# A nanobody against the helical face of an Arc family protein

The surface covered by this nanobody was mostly helical, with a hydrophobic middle and a charged rim. Leucines, an isoleucine, a tyrosine and a tryptophan offered nonpolar packing, while acidic and basic side chains lined the neighboring helical turns. It belonged to an Arc family DNA-binding protein from Acinetobacter.

Target sequence: MSDEVQFNLRIPAELKLRIAEAAKTNSRSINAEAQLRLEDSLHKPEDNLVDFESGYKTALTHASLALGRVLSEKGIEWSEIQKTALFMLDEVEKIRRTRQKK

Starting nanobody (VHH): QVQLAETGGGLVQPGGARTLSCAASESISGMFTLGWYRQAPGKPRELVAEISRRGSTTYGDSLKGRFTISRDNAANTVNLQMNNLAPEDTALYYCNAWRLRNLRIGEYWGQGTQVTVSS

Computed backbone of the complex, before any changes:
Amino acid sequence: MSDEVQFNLRIPAELKLRIAEAAKTNSRSINAEAQLRLEDSLHKPEDNLVDFESGYKTALTHASLALGRVLSEKGIEWSEIQKTALFMLDEVEKIRRTRQKK
Amino acid sequence: QVQLAETGGGLVQPGGARTLSCAASESISGMFTLGWYRQAPGKPRELVAEISRRGSTTYGDSLKGRFTISRDNAANTVNLQMNNLAPEDTALYYCNAWRLRNLRIGEYWGQGTQVTVSS
């Protein structure tokens, strides 16, 4: 079970302000912003390989992030944004299956 | 990081049946596509079955209705029922999942379970 846990840090006040500003710009909580940045920092560019599956993941991630920004500008809260992005991906996969039957 | 663990492989006689199971280390409710693939020696990996979050399924062309994929969100597993097995079904079978997390996409594979059809 991948439950969230508390991770306490002491950081410079200016760094917290910069993360808070980034979170506001990206229309999500400070916690979500920090988590994404920590995950990105730990994601190694495995072998720097470029292939279809890597490009597909990147394109879907960009679409998901873009949807998040649009919905946040409309005042939609983070939990609903995540649910909406998941519904979008359900539809994307349905389209993919239809086009890739052969 | 999602871990996928396949079980249920082994030796089976022609005409036999077998159920493969894939257990995920995290909830599959966030996985928008789950699937089974297989790879025989010297051949490319091929789709066996996929299932969406809402239960929509797609099967590889060569299976002729002999295989059924299902998902059990309560048990956190994806299952593949295989019937009327033939030697050409001998392969390493892999579980595959695609997950949305914090608006980012991840793809995960299990290490595979061997199914060998011989008398």

Every structure here was predicted, and every outcome was computed from those models rather than measured. Residues are numbered sequentially along each chain, without an antibody numbering scheme.

In the starting model, the binder's CDR3 loop laid Trp98, Leu100, Leu103 and Ile105 across the hydrophobic middle. CDR1 and CDR2 met the target's C-terminal helix, from Leu86 to Arg97. Each variant was made from, and compared with, the best design so far, called the template.

## CDR1 and CDR2 along the C-terminal helix

Thr33→Asp, in the binder's CDR1, was disfavored by the calculation. The threonine had made a hydrogen bond to target Glu93, whereas the variant could not be placed reliably on the target. Putting a carboxylate next to another carboxylate probably turned an attraction into a repulsion.

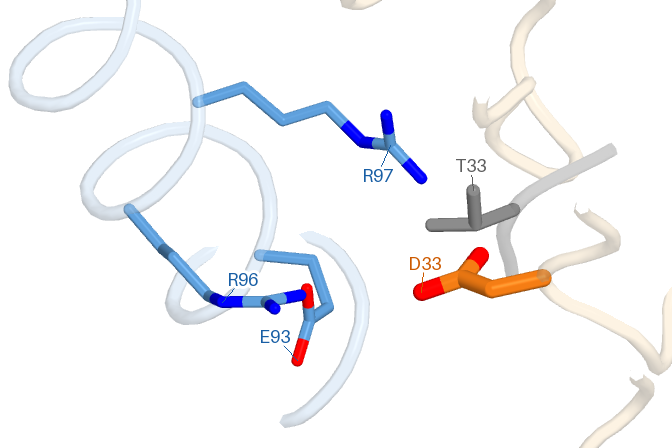
Thr33→Asp, with the old side chain in gray, the new one in orange, and target Glu93, Arg96 and Arg97 in blue. Throughout, dashed lines are the polar contacts of just the one model drawn; the description keeps to bonds found in a majority of the models.

Arg53→Lys, in CDR2, came out far behind in the prediction. The arginine had rested against target Leu86 and Asp90 and formed a salt bridge with the latter; with lysine, no dependable complex emerged. Since the positive charge was preserved, the position seemed to need something more, perhaps arginine's reach or its flat guanidinium group.

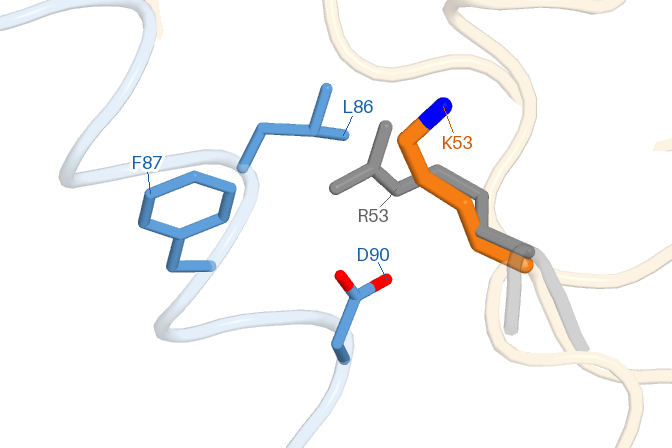
Arg53→Lys, overlaid on the template's pose, with target Leu86, Phe87 and Asp90.

The CDR1 variant Phe32→Trp underperformed in silico. Phenylalanine had lain against target Leu89 and Glu93. Tryptophan kept those contacts, reached Leu60 and hydrogen-bonded to the backbone of Leu89. However, binder Thr33 lost its hydrogen bond to target Glu93, and binder Glu50 lost its salt bridge to target Arg97. The larger ring may have gained its contacts at its neighbors' expense.

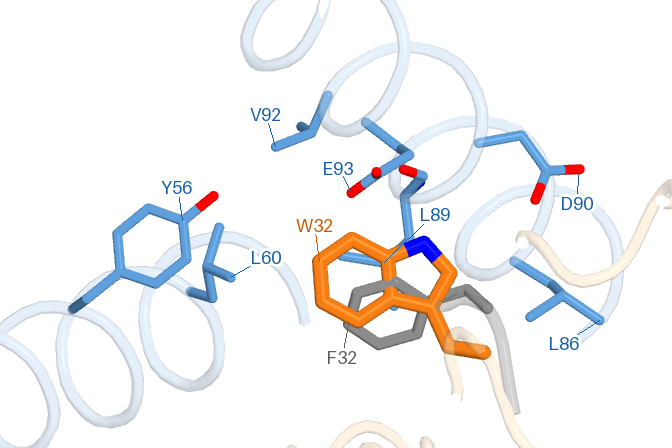
Phe32→Trp among target residues including Leu60, Leu89 and Glu93.

Arg54→Lys, in CDR2, left the prediction about level, and the template stayed. Arginine had formed salt bridges with target Asp90 and Glu91, while lysine only grazed Asp90. Elsewhere, the bridge from binder Glu50 to target Arg97 disappeared, and binder Glu26 came near the like-charged target Asp3. These changes looked costly yet made little difference, possibly because salt bridges exposed to water often contribute little. The same exchange had thus fared very differently at adjacent positions.

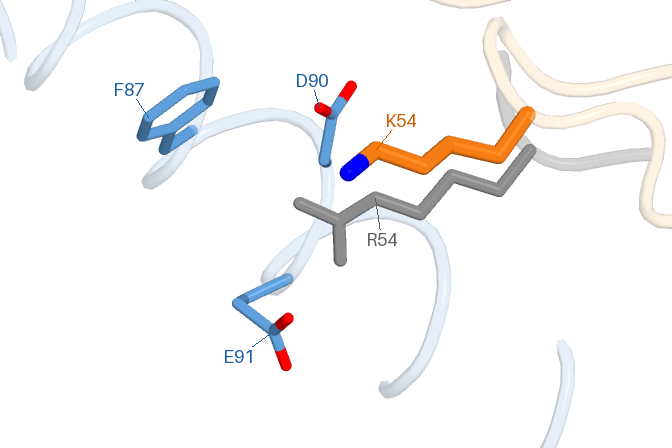
Arg54→Lys beside target Phe87, Asp90 and Glu91.

Phe32→Leu in CDR1, together with Glu50→Lys in CDR2, was strongly disfavored by the calculation. The template's Phe32 had covered target Leu89 and Glu93, and its Glu50 had paired with target Arg96 and Arg97. The variant had no trustworthy placement. A lysine facing those arginines was an obvious suspect, although its effect could not be separated from the loss of the aromatic ring.

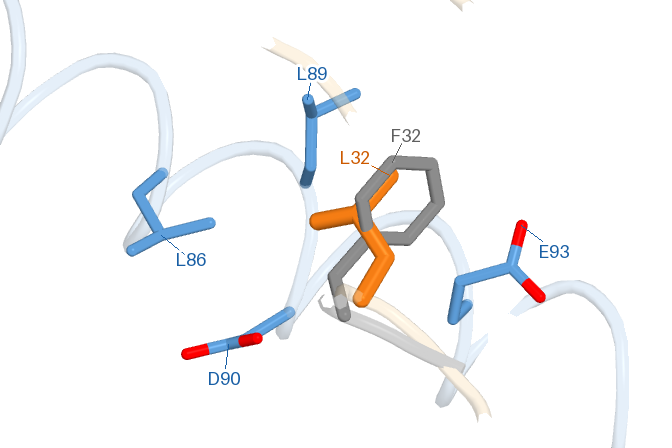
Phe32→Leu, superimposed on the template's pose, with target Leu86, Leu89, Asp90 and Glu93.

With Thr33→Val in CDR1, predicted affinity was essentially unchanged, and the substitution was not kept. Valine, similar in shape to threonine but without a hydroxyl, replaced the hydrogen bond to target Glu93 with simple packing. Binder Arg104 also picked up a contact with target Asp40. The hydrogen bond appeared dispensable, which suggested that aspartate's earlier problem had been its charge.

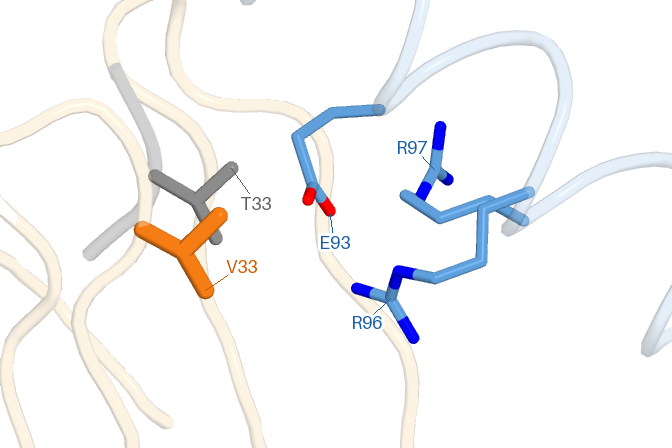
Thr33→Val near target Glu93, Arg96 and Arg97.

## CDR3 and the edges of the site

Arg101→Phe, in CDR3, performed on a par with the template in silico and was not adopted. Neither side chain held a consistent contact with the target, which probably explained why exchanging a charge for an aromatic ring mattered so little.

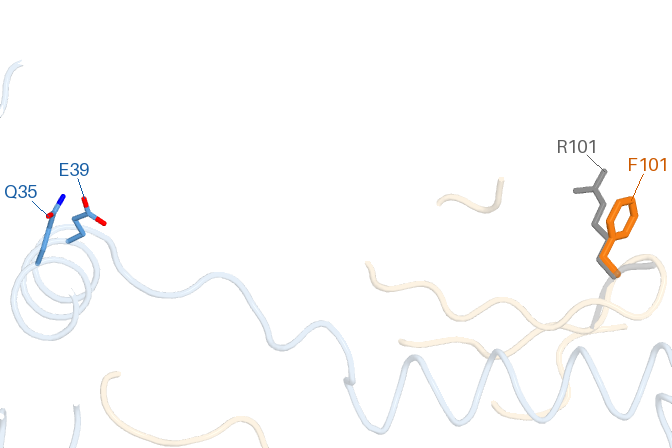
Arg101→Phe, shown with target Gln35 and Glu39.

A variant combining Arg54→Gln in CDR2 with Leu103→Pro in CDR3 was expected to reduce affinity sharply. Arg54 had bridged to target Asp90 and Glu91. Leu103 had nestled among target Ser64, Leu65, Trp78 and Ile81, with a backbone hydrogen bond to Ser64. The variant's binding mode was uncertain. Proline lacks an amide hydrogen and restricts the backbone, so it could have disrupted this arrangement, but the glutamine may have contributed too.

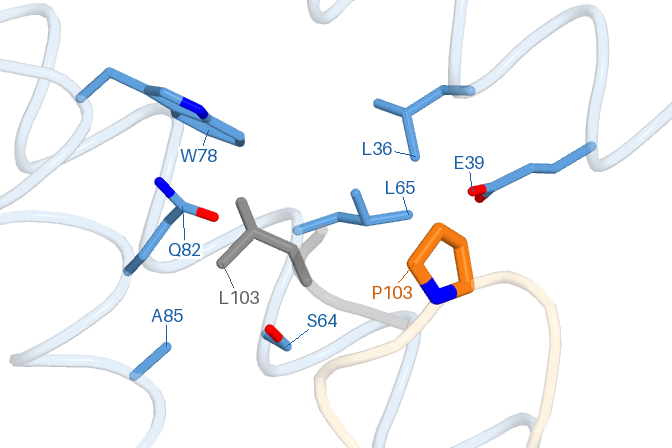
Leu103→Pro, laid onto the template's pose, with target residues including Ser64, Leu65 and Trp78.

Trp98→Gly and Asn102→Val, both in CDR3, together fell far behind in the prediction. Trp98 had leaned on target Tyr56 and Lys57, while Asn102 had only brushed Trp78 and Gln82. No convincing complex was obtained for the variant. Glycine removed a broad packing surface and may have loosened the loop, though neither substitution was tested alone.

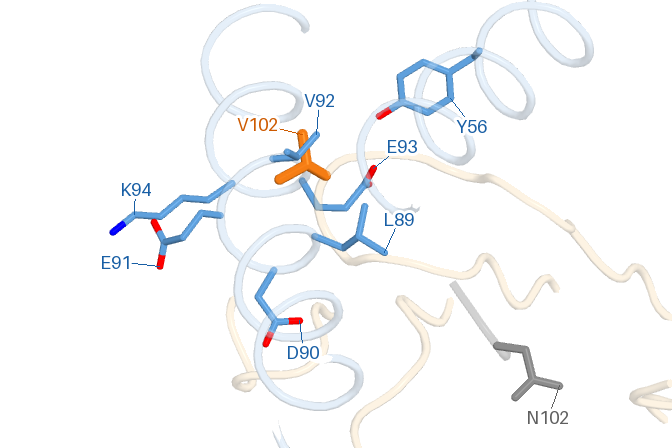
Asn102→Val, overlaid on the template's pose, with target residues including Tyr56, Leu89 and Glu93.

Thr58→Tyr in CDR2 and Arg104→Tyr in CDR3 together came out ahead in the prediction. Thr58 had scarcely reached target Arg97, whereas Tyr58 lay against Arg97 and Lys101. Arg104 had contacted target Thr61; Tyr104 kept that contact, spread onto Leu36, Glu39, Asp40, His43 and Leu65, and hydrogen-bonded to Asp40.

Tyrosine plausibly suited these edges because its ring can cover the nonpolar stems of charged residues while its hydroxyl remains comfortable among polar groups. The gain belonged to the pair, and both substitutions were carried into the new template.

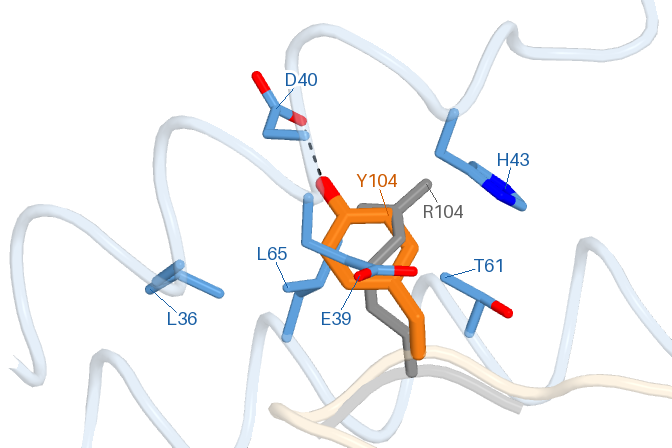
Arg104→Tyr with target Leu36, Glu39, Asp40, His43, Thr61 and Leu65.

Against this template, the calculation heavily disfavored the CDR3 pair Trp98→Val and Asn102→Leu. The template's Asn102 now touched target Gln35 and hydrogen-bonded to Gln82, and its Trp98 still rested on Tyr56 and Lys57. The variant could not be positioned with confidence. Valine offered less surface than tryptophan, and leucine's side chain could not form a hydrogen bond, so either loss might have mattered.

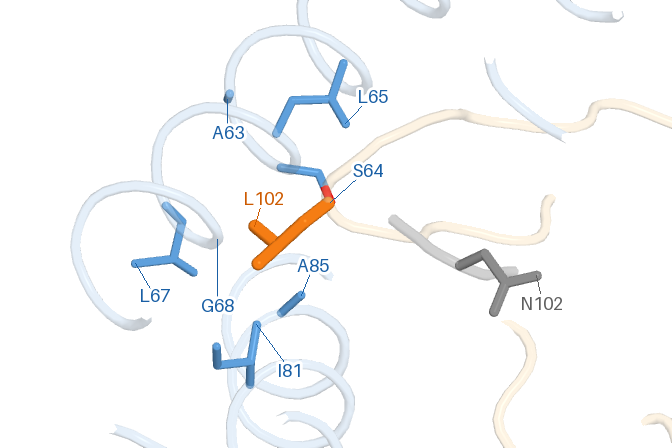
Asn102→Leu, superimposed on the template's pose, with target residues including Ser64, Leu65 and Ile81.

Leu100→Phe with Leu103→Asn, also in CDR3, underperformed by a wide margin in silico. Leu100 had fitted against target Ala85, Leu86 and Leu89, and Leu103 had occupied the patch around Leu65, Trp78 and Ile81. The modelled variant had no reliable binding mode. Crowding by the ring and the cost of burying a polar amide were both reasonable explanations.

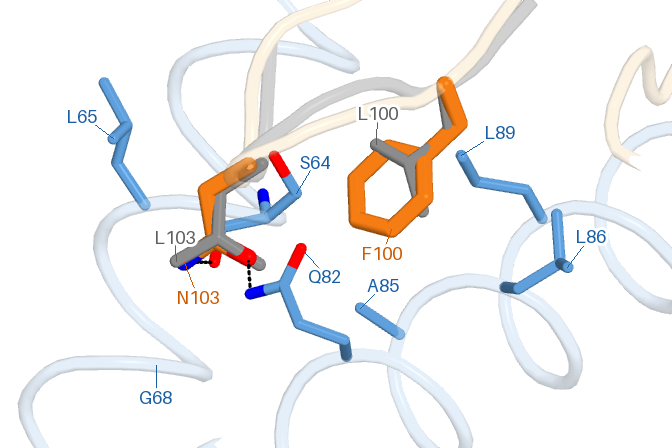
Leu100→Phe and Leu103→Asn with target residues including Ser64, Leu65, Ala85, Leu86 and Leu89.

## CDR1 beside target Leu89 and Glu93

Phe32→Met was expected to reduce affinity. Methionine retained the contact with target Leu89 but gave up Glu93, and binder Thr33 lost its hydrogen bond to that glutamate. A new salt bridge between binder Glu107 and target Lys57 evidently did not compensate. Both a larger ring and a flexible chain had now fallen short, suggesting that phenylalanine's particular shape suited this spot.

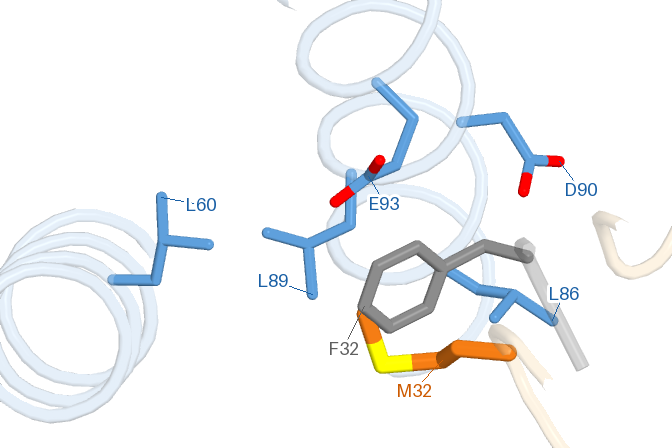
Phe32→Met among target Leu60, Leu86, Leu89, Asp90 and Glu93.

The calculation was roughly indifferent to Thr33→Met, so threonine stayed. Threonine had both packed against and hydrogen-bonded to target Glu93, and methionine kept only the packing. As with valine, an uncharged replacement seemed acceptable here.

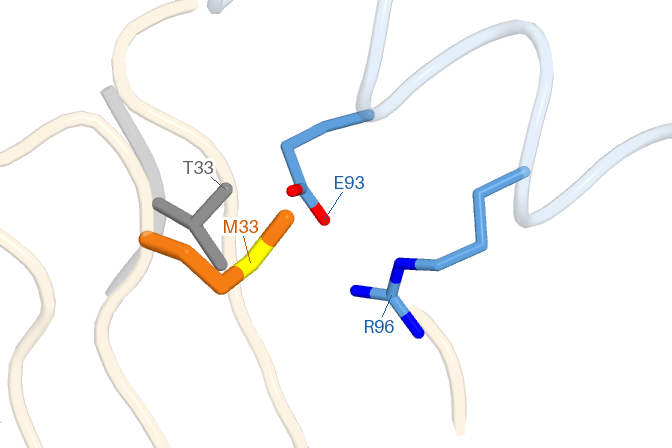
Thr33→Met next to target Glu93 and Arg96.

## Around target Thr61 and Arg97

Ile105→Val, in CDR3, was strongly favored by the calculation and became the template. Isoleucine had touched target Lys57, Leu60, Thr61 and Leu89. Valine, shorter by one carbon, packed only against Lys57 and Leu60, while preserving the backbone hydrogen bond to Thr61.

The gains appeared in CDR1, where Phe32 reached target Leu86 and Thr33 added a hydrogen bond to target Arg97. One reading was that the smaller side chain let the whole binder settle more comfortably, even though the residue itself touched less of the target.

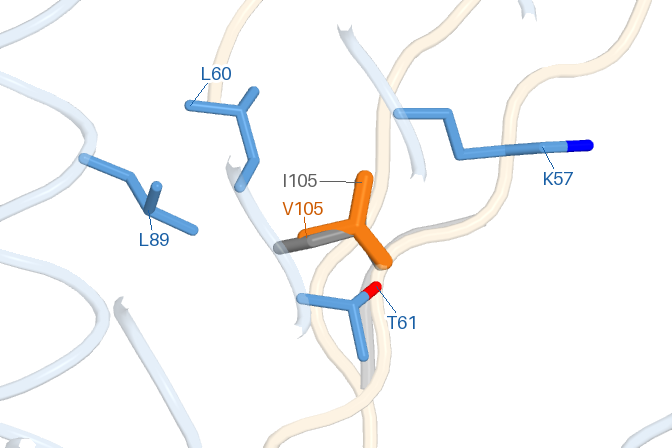
Ile105→Val with target Lys57, Leu60, Thr61 and Leu89.

Ser52→Val, in CDR2, finished far behind the new template in the prediction. Serine had been only marginally in touch with target Arg97, and valine was similarly marginal against Glu93. Around it, target Arg97 lost its hydrogen bond to binder Thr33, gained one to binder Tyr37, and packed against binder Leu47 and Glu50. The branched side chain may have pushed that arginine into a less useful arrangement, but the contacts did not clearly explain so large a drop.

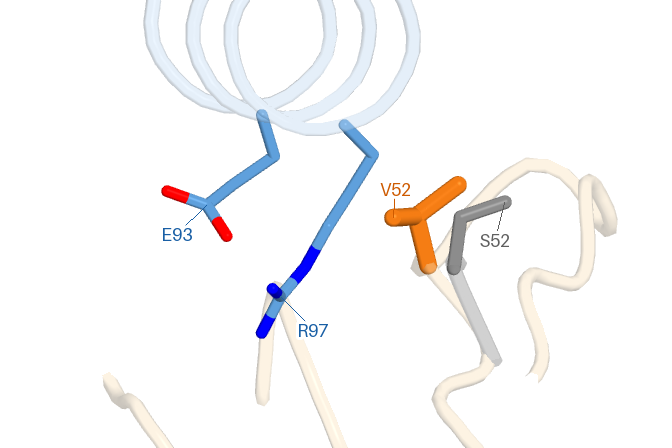
Ser52→Val near target Glu93 and Arg97.

Thr33→Ile in CDR1, combined with the reversion Val105→Ile in CDR3, underperformed in silico. Ile33 packed against target Glu93 without threonine's hydrogen bonds to Glu93 and Arg97. Ile105 regained its packing with target Thr61 and Leu89, while binder Phe32 lost target Leu86. This agreed with the earlier preference for valine at 105, although the share due to Ile33 remained unknown.

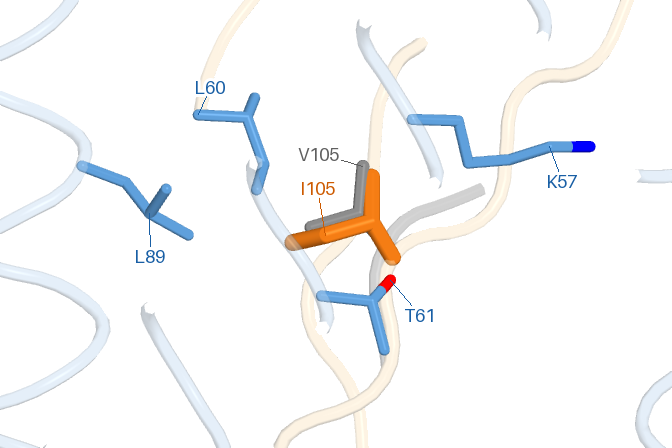
Val105→Ile with target Lys57, Leu60, Thr61 and Leu89.

## The leucines of CDR3

Leu103→Trp was expected to reduce affinity greatly. Leucine had sat among target Ser64, Leu65, Trp78 and Ile81, its backbone bonded to Ser64, and the tryptophan variant found no well-defined placement. The indole was probably too bulky for that space, so hydrophobicity alone did not seem sufficient.

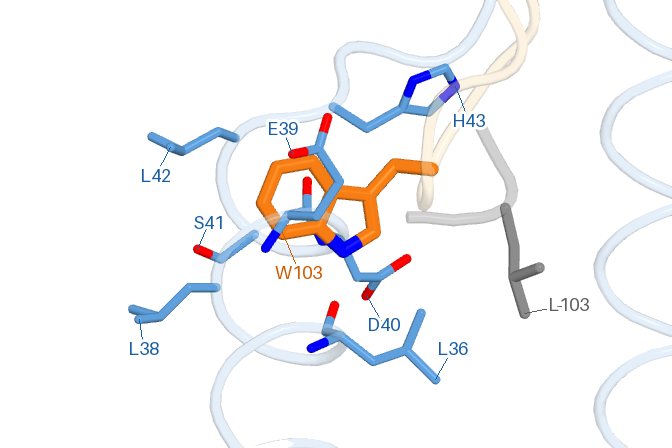
Leu103→Trp, laid onto the template's pose, with target residues including Leu36, Glu39, Asp40 and His43.

Leu100→Ile was strongly disfavored by the calculation. Isoleucine contacted target Ala85, Leu86 and Leu89, just as leucine had. Nearby, binder Arg101 gained a contact with target Glu39, and binder Asn102 met target Trp78 and hydrogen-bonded to Gln82. In CDR1, however, Phe32 lost target Leu86 and Thr33 lost its bond to target Arg97, the same contacts that had arrived with Val105. Moving the branch point closer to the backbone may have shifted the loop and altered how the binder sat.

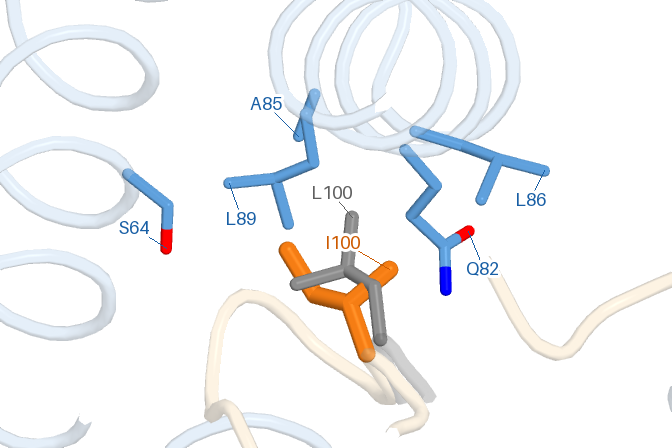
Leu100→Ile with target Ser64, Gln82, Ala85, Leu86 and Leu89.

## The interface as a whole

The best design carried Thr58→Tyr, Arg104→Tyr and Ile105→Val. It came out far ahead of the starting nanobody in the prediction, with a confidently modelled interface.

Final sequence: QVQLAETGGGLVQPGGARTLSCAASESISGMFTLGWYRQAPGKPRELVAEISRRGSTYYGDSLKGRFTISRDNAANTVNLQMNNLAPEDTALYYCNAWRLRNLYVGEYWGQGTQVTVSS

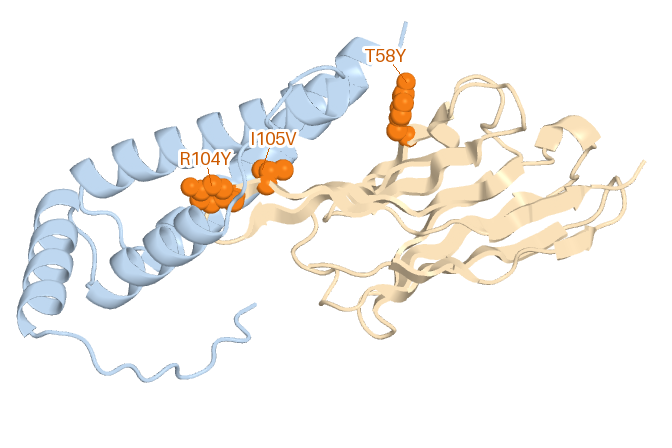
The final complex, with the target in pale blue, the binder in pale orange, and the side chains that differ from the start as orange spheres.

Over the target's hydrophobic middle, the predictions favored a closely fitted CDR3. That meant leucine at binder position 100 against target Ala85, Leu86 and Leu89, leucine at 103 against Leu65, Trp78 and Ile81, and a compact valine at 105. Backbone hydrogen bonds to target Ser64 and Thr61 accompanied this packing. Binder Trp98, over target Tyr56 and Lys57, also appeared worth keeping, although it was only ever changed together with Asn102.

Along the C-terminal helix, the predictions preferred phenylalanine at binder position 32, arginine at 53 facing target Asp90, and the small serine at 52. Binder Glu50 complemented target Arg96 and Arg97, though its contribution was never isolated. At the edges, tyrosines at binder positions 58 and 104 were favored as a pair. There was some freedom elsewhere, since position 33 accepted valine or methionine, 54 accepted lysine, and 101 accepted phenylalanine.

The predictions argued against placing like charges face to face, enlarging binder residues 32 or 103, and assuming that a conservative substitution at 53 or 100 would be harmless. They favored side chains that fitted their own site while letting CDR1 and CDR3 rest on the target together.